# Mutating a nanobody against a GYD family protein

Target, a GYD family protein from Cupriavidus sp. USMAHM13: MPTFIMLTRLNPDAVRSPSGLEQLEREAMKRVRQECPDVKWLNSYAVLGPCDYLDVFTASDIETAARVSTLIRTFGHAQTEIWTATEWDRFKEIVRTLPGPG

Starting nanobody, numbered sequentially along the chain: QVQLVESGGGLVQAGGSLRLSCAASGSLLGFRYVGWYRQAPGKQREVVATSYLRRYLLYADSVKGRFTISRDNDKNTVDLQMNNLKPEDTADYYCRALRLGFPEDPKDYWGQGTQVTVSS

A model of the two together, with the target as the first chain:
Amino acid sequence: MPTFIMLTRLNPDAVRSPSGLEQLEREAMKRVRQECPDVKWLNSYAVLGPCDYLDVFTASDIETAARVSTLIRTFGHAQTEIWTATEWDRFKEIVRTLPGPG
Amino acid sequence: QVQLVESGGGLVQAGGSLRLSCAASGSLLGFRYVGWYRQAPGKQREVVATSYLRRYLLYADSVKGRFTISRDNDKNTVDLQMNNLKPEDTADYYCRALRLGFPEDPKDYWGQGTQVTVSS
């Protein structure tokens, strides 16, 4: 199953009030679990860069990843960016099968 | 499992200061929300201050500029410095640690509370 990295950045209005922020996150998580039950969540990180958190998950296809992203954007009052990713061990296997430079 | 124990409550005159401390029996690093709540007699529990993702310090409008939340991950403590206290701040104060997000199931831990009384 393909691996996706989702970077999430909270909108400024979502971080204005502590009570509102929790509720938004709960609703977004609820919708994702309901609408995307086959997604496998591997890791989650707080990020101190240009985004707030980074989630790593596998999903059957890009349309499922897009559904996850859309639900977070809609219910989480956040912006998202989706990257496709290949695990490092699998990438090494791909490289081993490629012709060498010379 | 994490146990939270509050301390530092008591009686203080209006305009005074008080520092609450919350000691955790384990690491707070995995919790997206760590903060303080309060409940006045006959009212619903409300958020006072929270440290979100260790990046955002969020305060209720009623306490902005007067209260400061801080964390010490080495000691596993969360403190609330309360300055310029008002009678309206009288309440039971509770520490909370909340894990949300993926991939783990949500975890929500509360302390037993510490009473703050502000006399006029």

All structures and binding effects here are computed predictions that only experiments could confirm.

## Mutant 1: R96P

R96, in the nanobody's CDR3 loop, formed a salt bridge with target E22 while lying near the like-charged target R26. The predicted change in binding for R96P was a large decrease from the baseline, the best design so far. No reliable bound structure emerged. Proline removed the charge and restricted the backbone, and either could have been responsible.

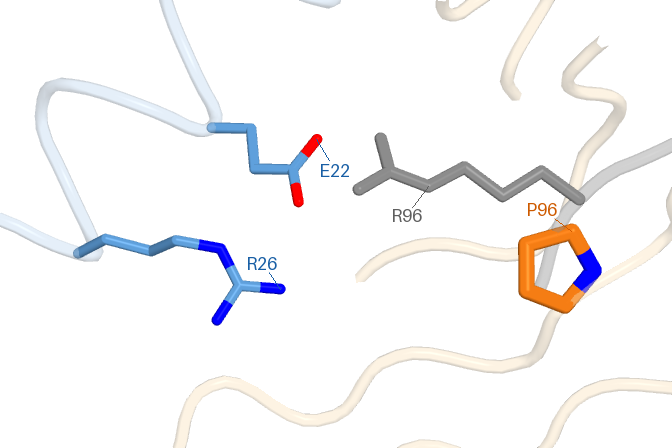
R96P beside target E22 and R26, with the old side chain gray, the new one orange and target residues blue. Here and below, any dashes link polar atoms that lie close in one sampled model; the text follows the consensus of the predictions, so the two can differ.

## Mutant 2: R32M

R32 in CDR1 made a salt bridge with target E25, hydrogen-bonded to target S44 and rested against target Y53. In predicted binding, R32M underperformed the baseline. The mutant could not be placed with confidence. Methionine is long and flexible like arginine, so the missing charge and hydrogen-bond donors probably mattered.

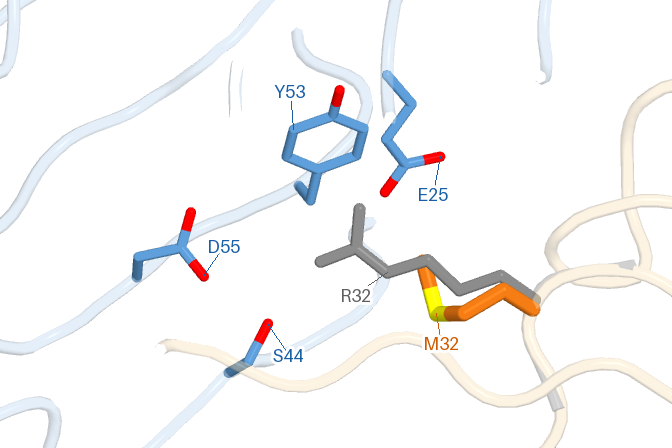
R32M overlaid on the baseline pose, with target E25, S44, Y53 and D55.

## Mutant 3: D108G

D108 in CDR3 paired its negative charge with target R26. For binding, D108G was predicted to be detrimental. The complex became uncertain, plausibly because glycine had no side chain to sustain the salt bridge.

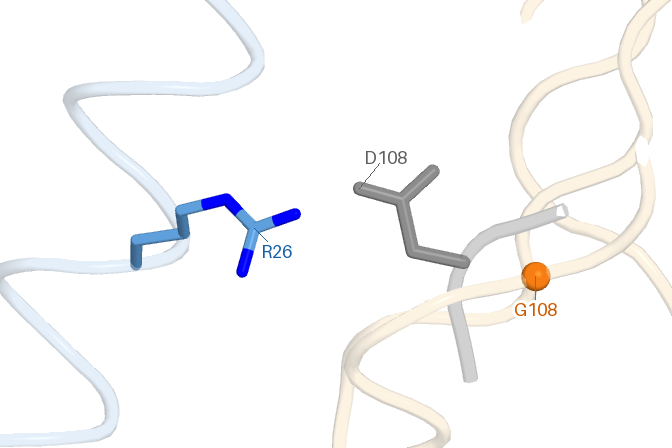
D108G beside target R26.

## Mutant 4: R32W

Tryptophan replaced the CDR1 arginine that touched target E25, S44 and Y53. The prediction suggested that this mutant might well bind far less tightly than the baseline. It had no dependable pose. Like methionine, tryptophan could not supply the salt bridge, and its rigid bulk may have added to the cost.

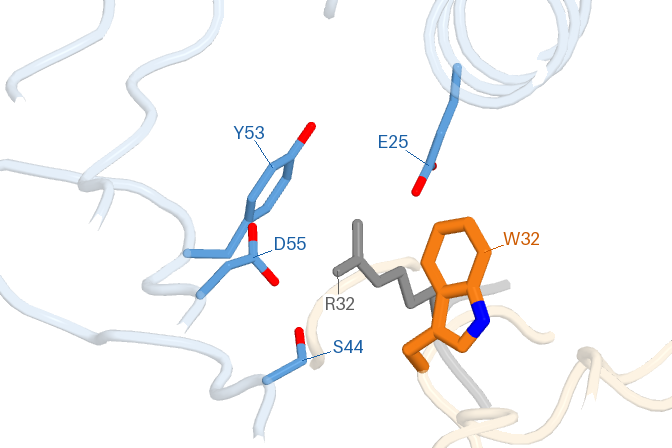
R32W overlaid on the baseline pose, with target E25, S44, Y53 and D55.

## Mutant 5: Y52K

Y52 in CDR2 lay against target L10 and L21. The computed effect of Y52K was a large drop in binding. No convincing complex was found, but exchanging an aromatic ring for a charge likely suited those leucines poorly.

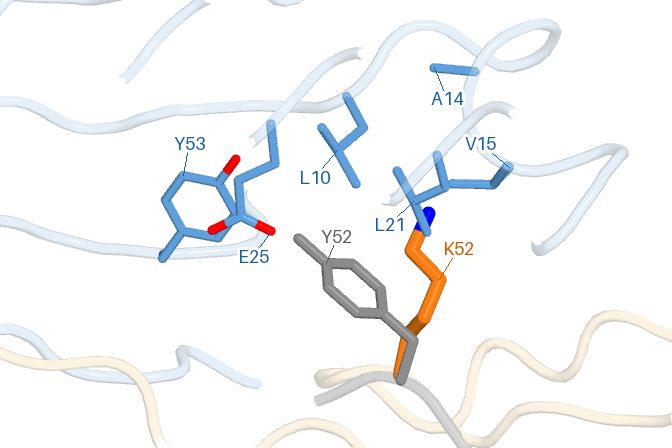
Y52K overlaid on the baseline pose, with target residues including L10, L21 and E25.

## Mutant 6: Y33K

Y33 in CDR1 touched target L21 and E22, and hydrogen-bonded to target E25 and the L21 backbone. The modelled binding of Y33K fell far short of the baseline. Its contacts could not be established. Lysine might seem a natural partner for two glutamates, but the site apparently depended on tyrosine's shape and hydroxyl.

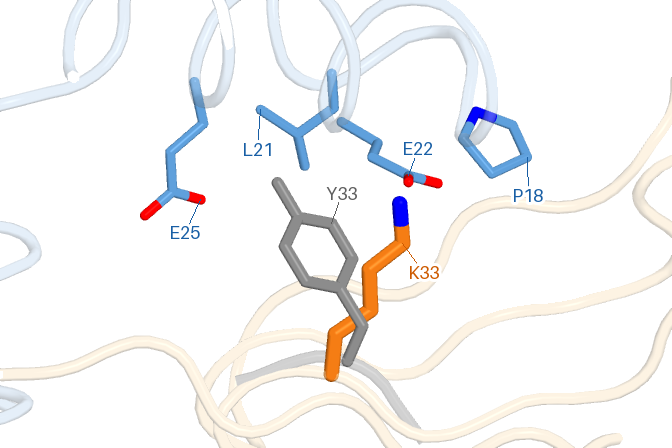
Y33K overlaid on the baseline pose, with target P18, L21, E22 and E25.

## Mutant 7: L58F

L58 in CDR2 sat against target V15 and P18. For predicted binding, L58F was roughly neutral, and the starting design remained the baseline. Phenylalanine kept target P18 and traded V15 for R16 and L21. Elsewhere, binder Y52 gained contact with target Y53 and binder L98 with target R26, while binder V47 lost target S19. These gains and losses may have cancelled out.

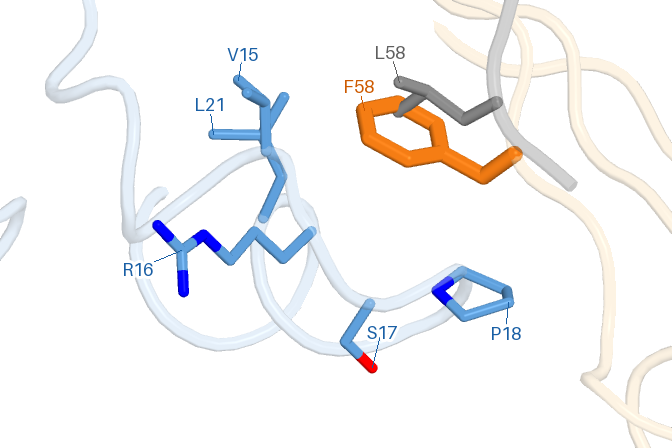
L58F among target V15, R16, S17, P18 and L21.

## Mutant 8: L98D

L98 in CDR3 leaned on target E22. The L98D mutant was expected to bind much less tightly than the baseline. No trustworthy pose resulted. Aspartate probably both gave up nonpolar packing and repelled the glutamate.

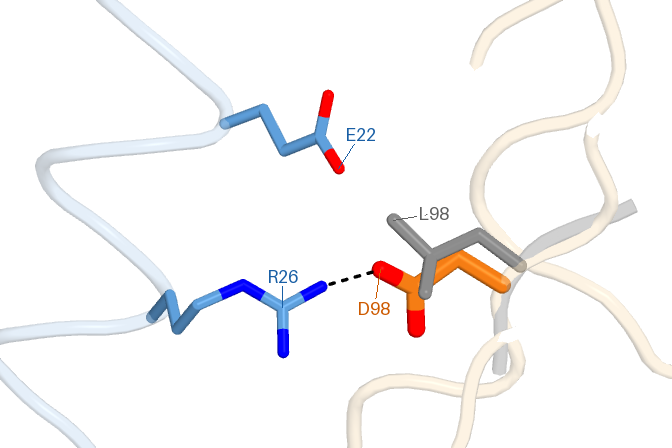
L98D beside target E22 and R26.

## Mutant 9: D105E

D105 in CDR3 had no consistent contact with the target. The predicted change in binding for D105E was an increase, and this mutant became the baseline.

E105 also lacked a steady partner, but other binder residues gained contacts: framework Y37 hydrogen-bonded to target E22, Y52 met target E25, and Y56 met target L10. Lengthening the side chain while keeping its charge may have adjusted how the nanobody sat, although no direct contact explained the gain.

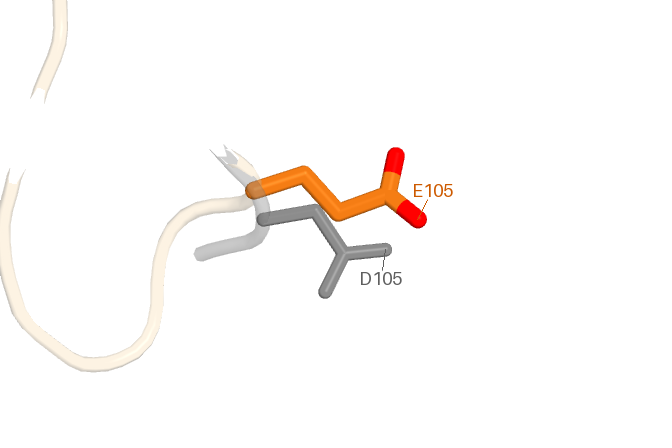
D105E, with no target residue close enough to be drawn.

## Mutant 10: R96A

Alanine replaced the CDR3 arginine that bridged to target E22 near target R26. In computed binding, R96A greatly underperformed the new baseline. Its placement was unresolved. Alanine lacks proline's backbone restrictions, so the two mutants together pointed to loss of the arginine as the likely problem.

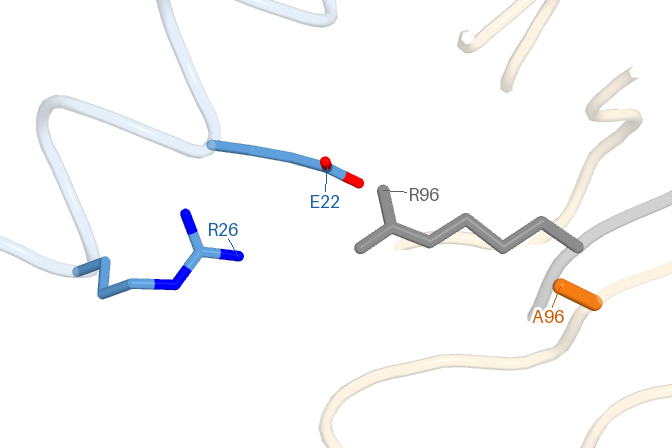
R96A beside target E22 and R26.

## Mutant 11: G101T

In the baseline, the backbone of CDR3 residue G101 hydrogen-bonded to target R33. For binding, G101T was predicted to be beneficial, and it was carried forward with D105E.

Threonine only grazed target M29 and S44, while binder P106 replaced binder L98 in contact with target R26. Such light contacts did not readily explain the result. Threonine allows fewer backbone shapes than glycine and may have steadied the loop.

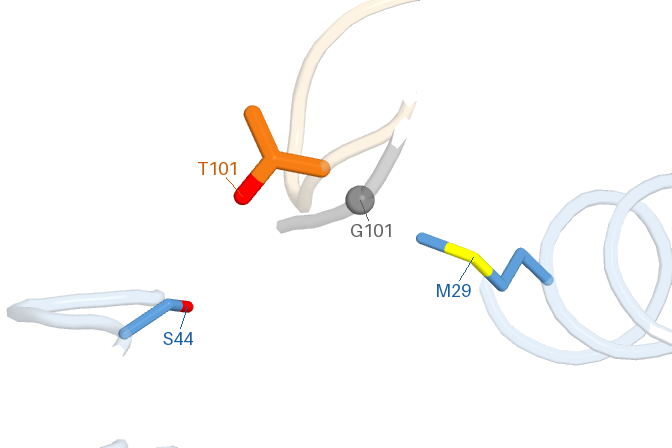
G101T near target M29 and S44.

## Mutant 12: Y33K

With D105E+G101T in place, binder Y33 rested on target E22 and hydrogen-bonded to its backbone and to target E25. By prediction, the Y33K mutant might well bind far more weakly than this baseline. Again no reliable complex emerged, reinforcing the inference that a complementary charge could not substitute for the tyrosine.

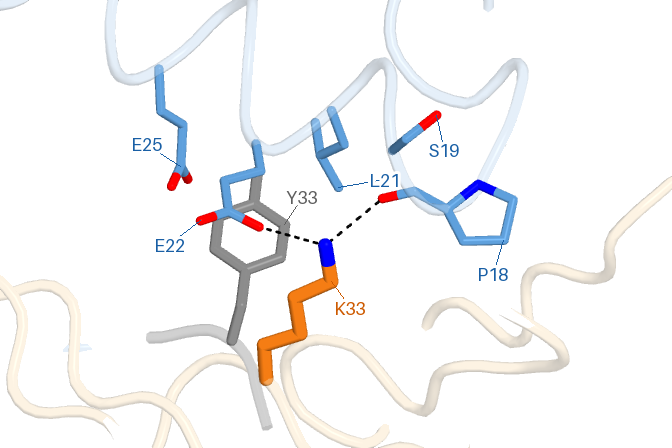
Y33K among target P18, S19, L21, E22 and E25.

## Mutant 13: L58Y

L58 in CDR2 still touched target V15 and P18. The computed effect of L58Y was a decrease in binding.

Tyrosine retained only P18. Binder Y37 lost its hydrogen bond to target E22, and binder R55 lost target V47 and L48, although binder Y56 and L98 gained target P12 and R26, respectively. Since phenylalanine had been tolerated, the hydroxyl may have been awkward on this nonpolar patch, but the two rings were tested on different baselines.

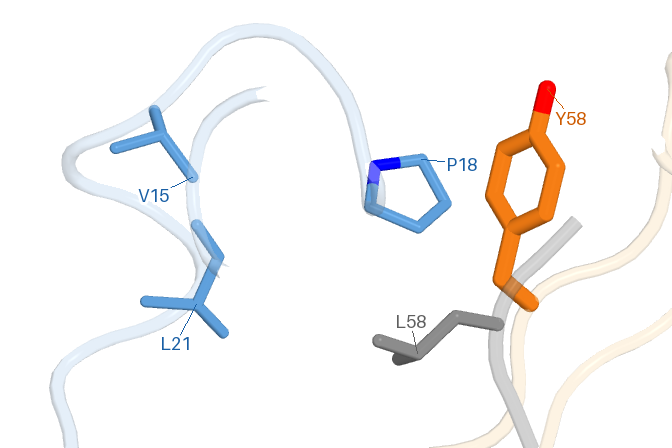
L58Y beside target V15, P18 and L21.

## Mutant 14: L53R

L53 in CDR2 nestled against target Y53. The predicted binding of L53R trailed the baseline by a wide margin. No pose was credible enough to inspect. A longer, charged side chain may have fitted badly where leucine had met the aromatic ring.

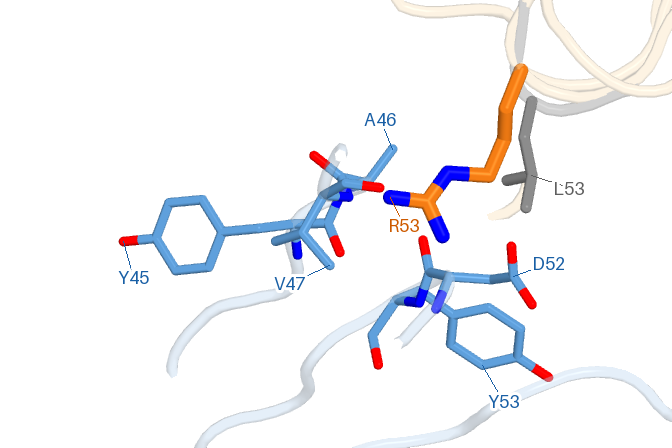
L53R overlaid on the baseline pose, with target Y45, A46, V47, D52 and Y53.

## Mutant 15: Y52K

Binder Y52 now contacted target L10, L21 and E25, with a hydrogen bond to the glutamate. For modelled binding, Y52K was strongly detrimental. The bound arrangement was again uncertain. Any attraction between lysine and E25 apparently could not repay the loss of the ring against the leucines.

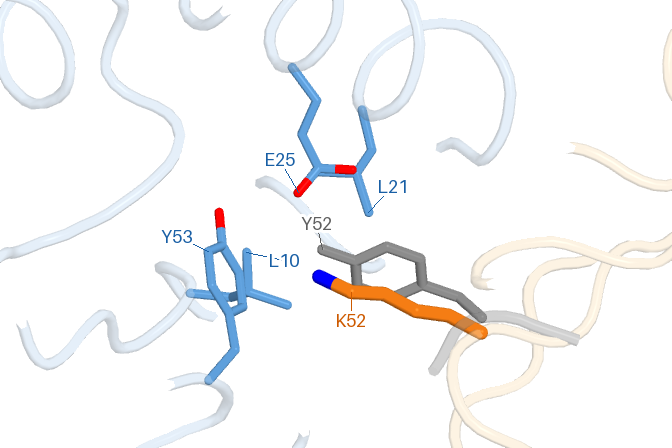
Y52K overlaid on the baseline pose, with target L10, L21, E25 and Y53.

## Mutant 16: D108Y

D108 in CDR3 still formed its salt bridge with target R26. The D108Y mutant was expected to bind far less tightly than the baseline. It yielded no clear binding mode. With both tiny glycine and bulky tyrosine disfavored, the lost negative charge was the likeliest shared cause.

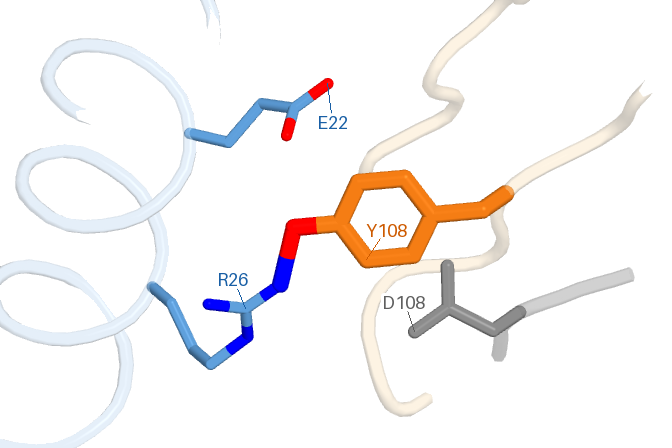
D108Y near target E22 and R26.

## Mutant 17: P103A

P103 in CDR3 lay against target W41. The predicted change in binding for P103A was an increase, and the mutation joined the baseline.

Alanine preserved the W41 contact. Binder R32 gained packing against target E25 and M29, and binder L98 regained target R26. In exchange, binder R55 lost a hydrogen bond to the target G49 backbone, and binder F102 and P106 lost target R33 and R26, respectively. Removing proline's constraint may have let the loop settle more comfortably.

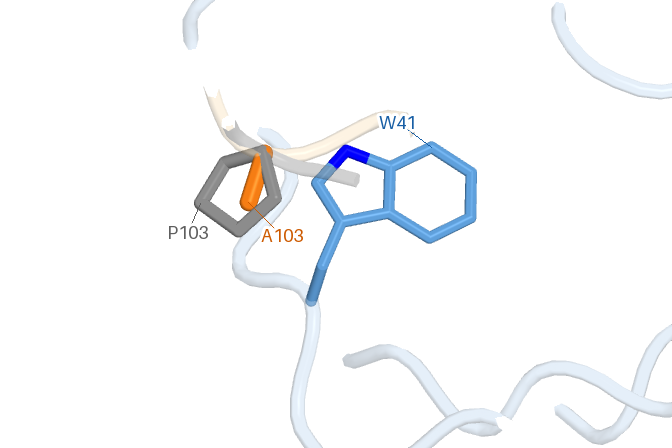
P103A beside target W41.

## The final design: D105E+G101T+P103A

The best design overall, predicted to bind far better than the starting nanobody, was: QVQLVESGGGLVQAGGSLRLSCAASGSLLGFRYVGWYRQAPGKQREVVATSYLRRYLLYADSVKGRFTISRDNDKNTVDLQMNNLKPEDTADYYCRALRLTFAEEPKDYWGQGTQVTVSS

Its interface was modelled with confidence. Target R33 formed a salt bridge with binder E105, which had lacked a steady partner when introduced, and hydrogen-bonded to the backbones of binder T101 and E104.

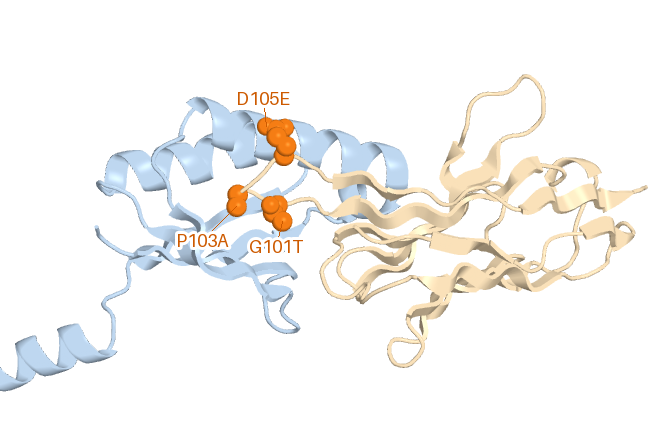
The final complex, with the target pale blue, the binder pale orange and the side chains of D105E+G101T+P103A as orange spheres.

## What this target wants from a binder

The predictions favored charged partners for the target helix bearing E22, E25 and R26, supplied respectively by binder R96, R32 and D108. They also favored tyrosines at binder positions 33 and 52, combining ring packing with hydrogen bonds to target E25, and leucines at 53 and 98. Binder position 58 suited a nonpolar side chain, either leucine or phenylalanine. Binder R55 and Y56 engaged target D52, and binder F102 occupied a largely hydrophobic patch including target M29, V32 and W41, although no mutation tested these three.

The predictions disfavored removing the salt bridges, putting charges in place of the packing tyrosines and leucines, and placing tyrosine at binder position 58. Every predicted gain came from a modest change in one stretch of CDR3, with threonine at 101, alanine at 103 and glutamate at 105, while the main contact residues stayed in place.